Engineer: The target is a YbaK/aminoacyl-tRNA synthetase-associated domain-containing protein from Pyrobaculum.

Target sequence: MSRISLEDFGEVIRLAEPVRTVKEAARAVGVEEGKIVKTLVVKCGGEFKAYIIRGTKKLDLKKLGCSMATPQEVLNMTGYPVGGVPPVLNIPVYIDIDLLKDEYVYGGGGDDYSLLKFQPRVLVERGVAKPVEL

Starting minibinder: MARRLTREEREDRLAEVYAYFLKRNGRFSPEEIERKVRRLRRIIREKGGKEKVKKLMIEETEGSAYWIVEEYIDNFYAQE

Modelled complex:
């Protein structure tokens, strides 16, 4: 049971053109940039985990005691290419509590041509992400 | 707590990111990628090189098309 079906957590939106930026993603789905989220894979004390934050926000890695996972580490640990990492993974996932204000947000859907429209509170309710104040 | 990465190790990681996105771009031969990575390393070693690194990596990986690239650059310089 190492595979997670993204459709169980939201709507996978397939795009005709790749989206590689917060701005492109926001335009593709017709929302403001603050509705786009990113899933950052980090390494903390030898352990890999992920943080979901607004695409317009920066994660303070020094405060967390972490470093960014390399693109190869991201692929090896999650099975997804960097830039396409969805908010549901087989490693520990933490979600910025600020995102719980939103009914829907859009995150990585597994590749450059896919987004996942999801409800942040569903991830918390189902125990697949832990809320954290960032 | 976890061992701190050496500066050389951090530089290697940023170079790996650059090479990854140059390959993903698909426009560059392996030899071109190698030359571009050597250029990046020289700029990283310059005092005050952060803005040059940002310009180089973002432009060569299609500018704003690779938002995650900026995260890697910011992380590297935040640990200086």
């Amino acid at each position: 049971m190492s595979r997670i079906s993204l459709e169980d957590f939201g709507e996978v939106i397939r795009l005709a053109e790749p989206v590689r930026t917060v701005k492109e993603a926001a335009r593709a789905v017709g929302v403001e940039e603050g509705k786009i989220v990113k899933t950052l894979v980090v390494k903390c004390g030898g352990e890999f985990k992920a943080y979901i934050i607004r695409g317009t926000k920066k994660l303070d890695l020094k405060k967390l005691g972490c470093s960014m996972a390399t693109p190869q580490e991201v692929l090896n640990m999650t099975g997804y290419p960097v830039g396409g990492v969805p908010p549901v993974l087989n490693i520990p996932v933490y979600i910025d509590i600020d995102l719980l204000k939103d009914e829907y947000v859009y995150g990585g859907g597994g590749d450059d041509y896919s987004l996942l429209k999801f409800q942040p509170r569903v991830l918390v309710e189902r125990g697949v992400a832990k809320p954290v104040e960032l | 707590m976890a061992r701190r990465l050496t500066r050389e190790e951090r530089e290697d990681r940023l170079a790996e990111v650059y090479a990854y996105f140059l390959k993903r771009n698909g426009r560059f031969s392996p030899e071109e990628i190698e030359r571009k990575v050597r250029r990046l390393r020289r700029i990283i070693r310059e005092k005050g090189g952060k803005e040059k690194v940002k310009k180089l990596m973002i432009e060569e990986t299609e500018g704003s098309a690779y938002w995650i690239v900026e995260e890697y650059i910011d992380n590297f310089y935040a640990q200086e």

Analyst: None of these binders has been made or tested, so structures and outcomes alike are computed.

Engineer: The first step combines V17T, R24W and A78G. Binder Val17 rests on target Pro71, Arg24 bonds to the target's Asp112 and Val82 backbone, and Ala78's backbone hydrogen-bonds to target Lys62. What happens?

Analyst: The variant is predicted to bind worse, so the start remains the reference. No reliable pose emerges, and the loss cannot be assigned to any one replacement.

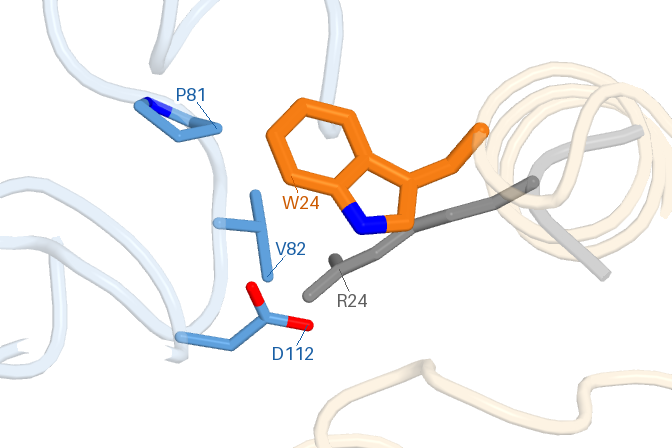
R24W near target Pro81, Val82 and Asp112, with the old side chain gray, the new one orange and target residues blue. The close-ups each come from a single predicted structure, whose polar contacts are dashed; the description keeps to bonds found in a majority of the models.

Engineer: What about R24S alone, at that same arginine?

Analyst: Predicted binding hardly changes, and the reference stays. Serine makes no lasting contact, while binder Glu71 picks up target Met68. The arginine's bonds seem to bring little net benefit.

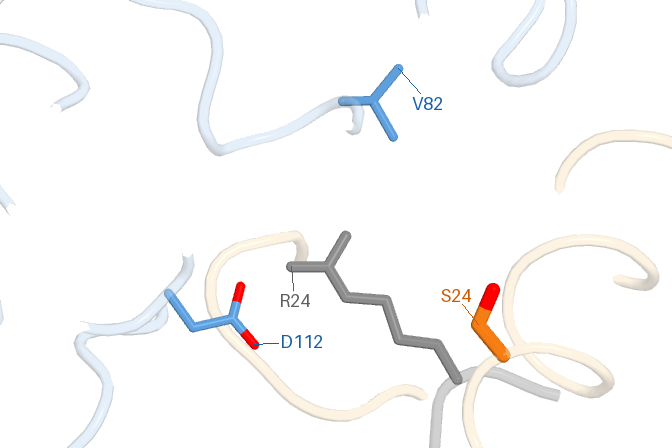
R24S with target Val82 and Asp112.

Engineer: Next come E62V and Y72S. Binder Glu62 grazes target Arg20. Tyr72, on helix 4, lies against target Met68, Ala69 and Pro71 and hydrogen-bonds to the Ala69 backbone.

Analyst: This pair is predicted to bind far worse and is dropped. There is no dependable pose, but losing the well-connected tyrosine is the likelier cause.

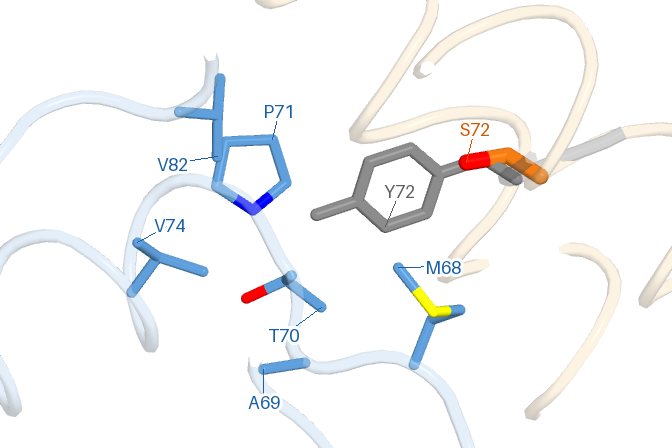
Y72S beside target Met68, Ala69, Pro71 and Val82.

Engineer: And Y72D at that tyrosine, with E80D, where the binder's last residue has no stable contact?

Analyst: We keep the reference, because this one is also predicted to bind far worse. Its placement is uncertain. Aspartate would put a short, charged group against a largely nonpolar patch, though E80D is not separately cleared.

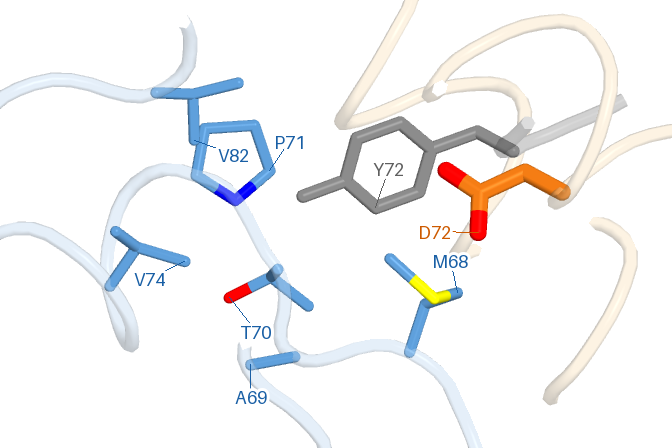
Y72D facing target Met68, Ala69, Pro71 and Val82.

Engineer: A65P changes a binder loop residue just before helix 4 that has no regular contact with the target.

Analyst: It is predicted to bind better and becomes the reference. Pro65 nestles against target Gly83 and Asp112, and binder Tyr66 gains a backbone hydrogen bond with target Arg20, although binder Trp67 and Tyr72 lose some packing. Proline probably stiffens the loop in a useful shape.

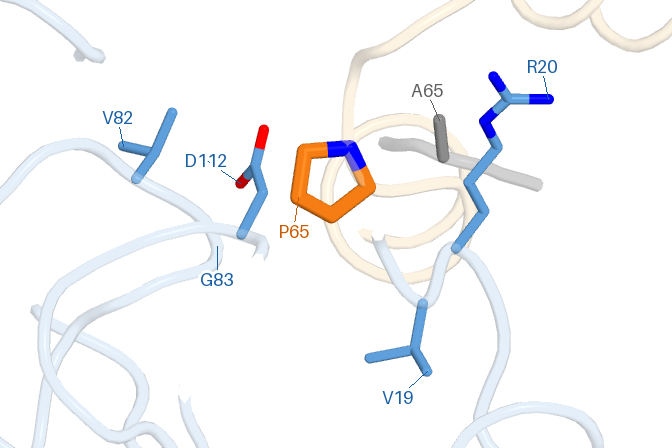
A65P near target Arg20, Gly83 and Asp112, with the old binder laid onto the new pose.

Engineer: How does R24K fare? The binder's arginine still reaches target Asp112 and the Val82 backbone.

Analyst: With lysine the design is predicted to bind better, and it carries forward. The Asp112 salt bridge survives, while the Val82 bond goes, as does binder Trp67's contact with target Thr21. Since serine was neutral earlier, lysine may supply the charge with an easier fit than arginine.

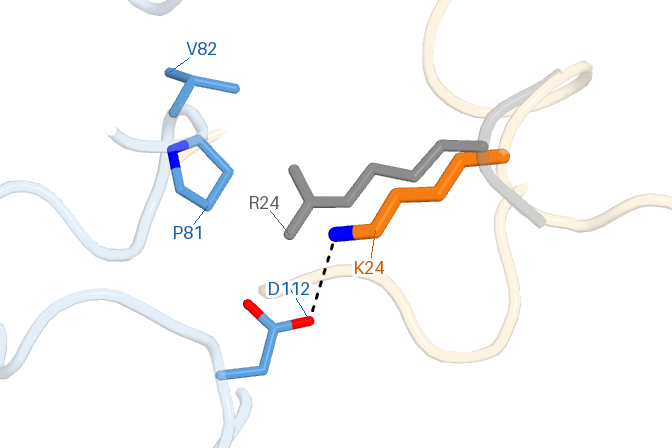
R24K with target Pro81, Val82 and Asp112.

Engineer: R13D reverses a charge on helix 1, where binder Arg13 hydrogen-bonds to the backbone of target Met68.

Analyst: The reversal is predicted to bind better, giving a new reference. Asp13 forms a salt bridge with target Lys43 and touches Thr70. Attraction to that lysine presumably replaces repulsion.

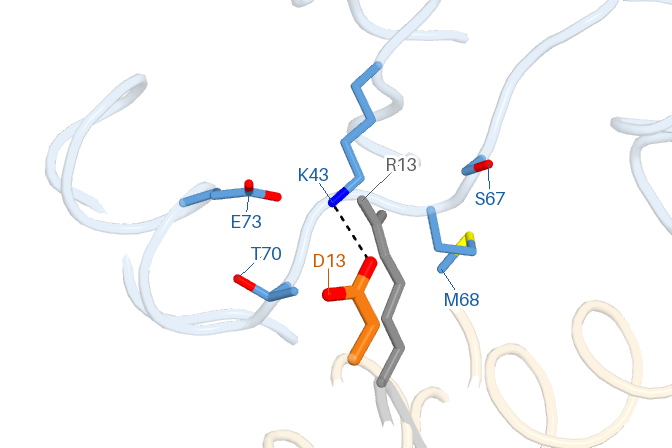
R13D near target Lys43, Met68 and Thr70.

Engineer: Does S64Q matter? Binder Ser64 only brushes target Arg20.

Analyst: It is predicted to bind about the same and is not kept. Glutamine's contact with Arg20 is just as faint, so its length apparently adds nothing.

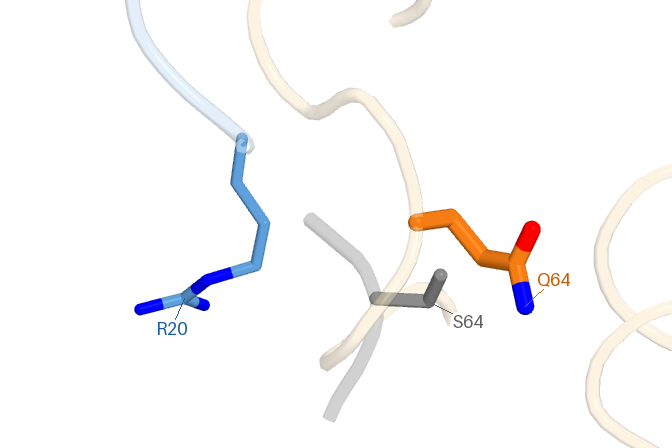
S64Q beside target Arg20.

Engineer: Now L5E with Y72F. Binder Leu5 leans on target Ser67. Tyr72 touches target Met68, Ala69 and Val82 and retains its Ala69 backbone bond.

Analyst: The combination is predicted to bind far worse and is discarded. Glu5 bonds to target Lys43 and Ser67, and Phe72 still fits against Met68 and Ala69, now with Thr70. But its hydrogen bond and Val82 contact vanish, and binder Ile68 leaves target Gly83. The missing hydroxyl is a plausible cause, consistent with the serine and aspartate variants, though each had a companion replacement.

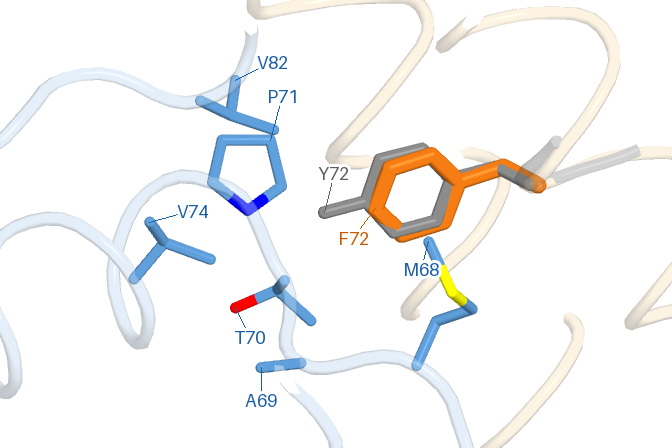
Y72F against target Met68, Ala69, Thr70 and Val82.

Engineer: What of D13Q and K24Y? Binder Asp13 pairs with target Lys43 and touches Thr70, and Lys24 pairs with target Asp112.

Analyst: Together they are predicted to bind far worse, so both charged residues stay. Gln13 merely skims Thr70, and Tyr24 skims Asp112. Binder Glu16 also loses a hydrogen bond to target Thr70, and Tyr72 loses target Val82. Removing both salt bridges probably hurts, in unknown shares.

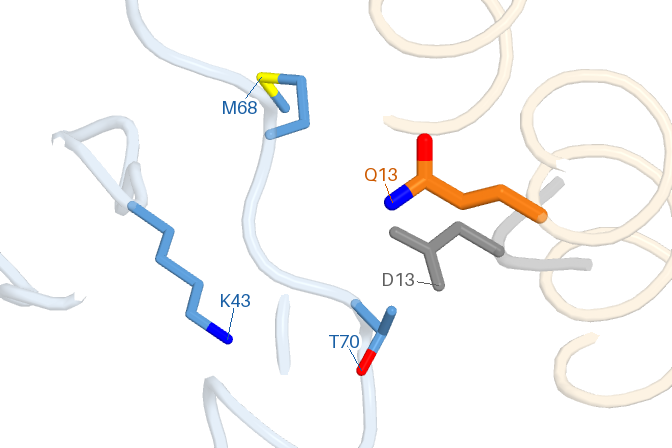
D13Q near target Lys43, Met68 and Thr70.

Engineer: Then N75G and Q79Y, late in helix 4. Binder Asn75 sits against target Leu61 and Met68, while Gln79 hydrogen-bonds to the target's Cys66 backbone.

Analyst: This design is predicted to bind better and takes over as the reference. Tyr79 bonds to the backbones of target Leu61 and Cys66 and lies along Lys62 and Cys66, while Gly75 scarcely reaches Leu61. Binder Leu5 gains target Lys43, and Ile68 loses target Gly83. Glycine may make room for the ring, but neither replacement appears alone.

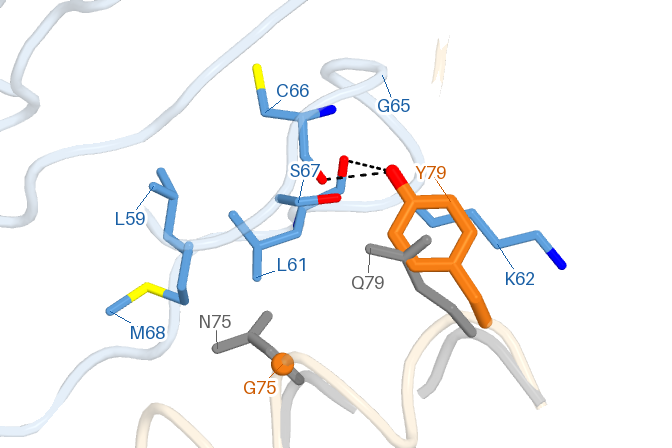
Q79Y and N75G near target Leu61, Lys62, Cys66 and Met68.

Engineer: E70D shortens a binder side chain that has no persistent partner on the target.

Analyst: The prediction is essentially unchanged, so Glu70 stays. Asp70 does form a salt bridge with target Lys58, and binder Leu5 touches target Ser67. Lys58 already has acidic partners on the binder, which may make another redundant.

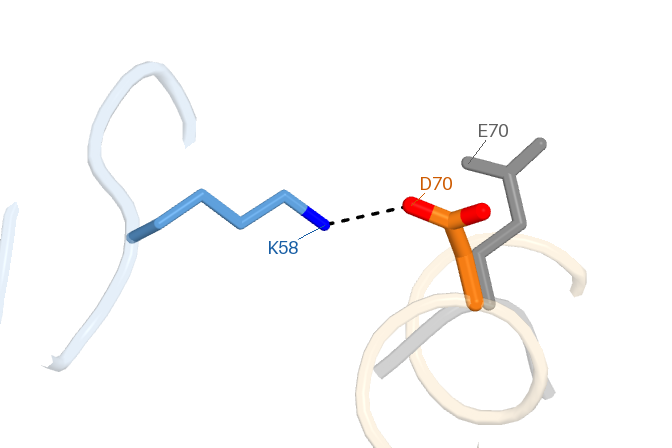
E70D with target Lys58.

Engineer: And R4Q? Binder Arg4 lightly contacts target Lys62 and Gly65.

Analyst: Glutamine is predicted to bind much as arginine does, leaving the reference in place. Only a glancing Gly65 contact remains, suggesting that this side chain contributes little.

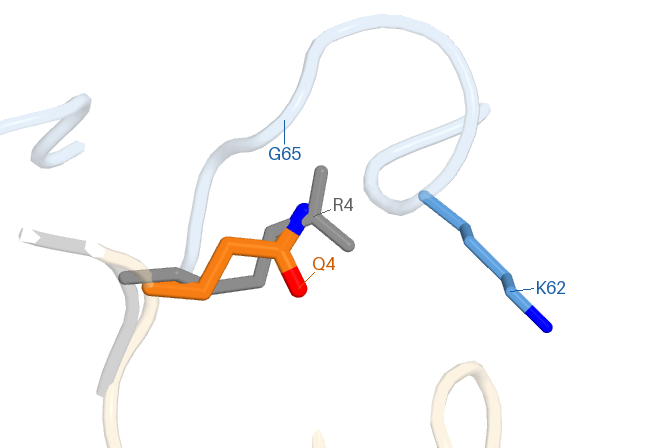
R4Q near target Lys62 and Gly65.

Engineer: Take V17A, S64T and Y66D together. Binder Val17 rests on target Pro71, and Ser64 brushes target Arg20. Tyr66 shares a backbone hydrogen bond with Arg20 and touches target Thr21.

Analyst: The trio is predicted to bind better, and all are kept. Asp66 retains the backbone bond and adds a salt bridge to Arg20, which also gains backbone-mediated bonds from binder Thr64 and Glu62 and packing from Pro65. Ala17 still meets Pro71, now joined by binder Phe21. Binder Tyr20 and Phe21 give up target Val82, and Leu5 gives up target Lys43. A closer grip on Arg20 seems a likely reason, but the credit cannot be divided.

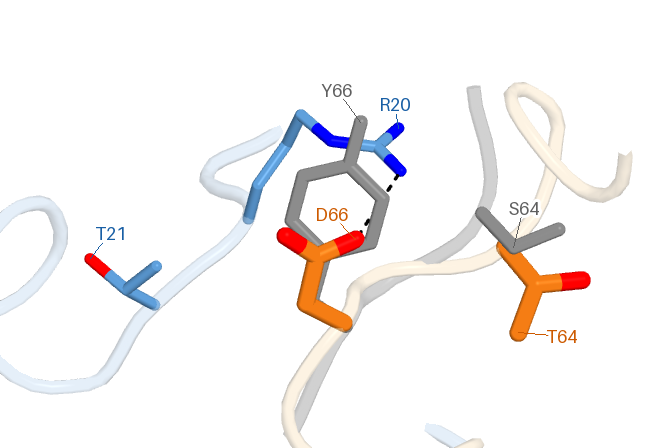
Y66D and S64T beside target Arg20 and Thr21.

Engineer: What does A17L do, enlarging the binder alanine that meets target Pro71?

Analyst: Leucine is predicted to bind worse, so alanine stays. Leu17 still touches Pro71, but binder Phe21 no longer does. Binder Glu62 loses its bond to target Arg20, and Tyr72 loses target Thr70. The extra bulk probably nudges neighbors out of place.

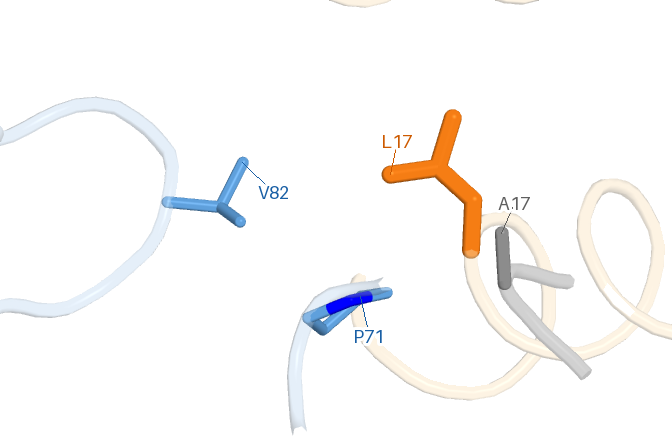
A17L with target Pro71 and Val82.

Engineer: And A2I, where binder Ala2 just reaches target Gly45?

Analyst: No real change in binding is predicted, and the reference stands. Isoleucine's contact is equally slight, as might be expected at the interface's fringe.

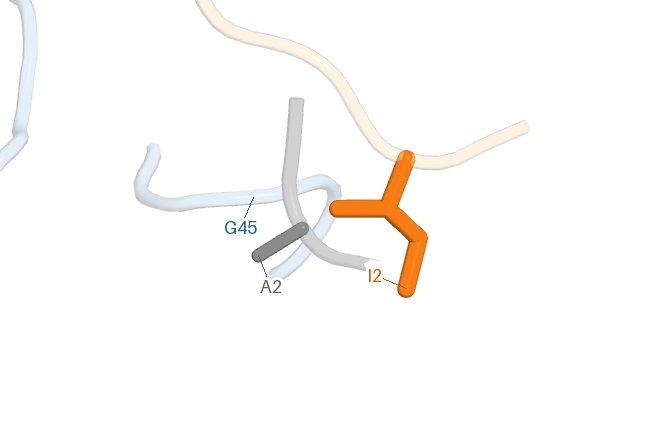
A2I near target Gly45.

Engineer: Which design comes out best overall?

Analyst: The one carrying R13D, V17A, R24K, S64T, A65P, Y66D, N75G and Q79Y. It is predicted to bind far better than the start, with a confidently modelled interface.

Final sequence: MARRLTREEREDDLAEAYAYFLKKNGRFSPEEIERKVRRLRRIIREKGGKEKVKKLMIEETEGTPDWIVEEYIDGFYAYE

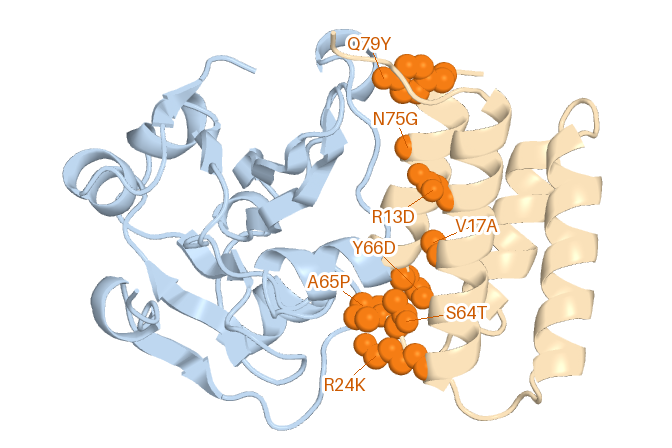
The final complex, with the target pale blue, the binder pale orange and side chains that differ from the start as orange spheres.

Engineer: So what does this target want from a binder?

Analyst: The predictions favor tyrosine at binder position 72, covering target Met68 through Pro71 and Val82 while hydrogen-bonding to the Ala69 backbone. Binder Trp67 and Ile68 add nonpolar packing around target Val22 and Val82, though neither was varied. Tyr79, accompanied by Gly75, reaches the target's Leu61 and Cys66 backbones. A small residue at binder 17 appears to let Tyr20 and Phe21 share target Pro71.

Around that core, the models favor complementary charges: binder Asp13 for target Lys43, Lys24 for target Asp112, and the unchanged Glu71 for target Lys38 and Lys58, with binder Asp74 also meeting Lys58. Target Arg20 suits a binder loop offering backbone hydrogen bonds, with proline at 65 and aspartate at 66.

They argue against leucine at binder 17 and, less directly, against replacing Tyr72, putting an aromatic at 24, or neutralizing 13 and 24 together. The replacements at binder 2, 4 and 70 offer no predicted gain, even where a new salt bridge forms.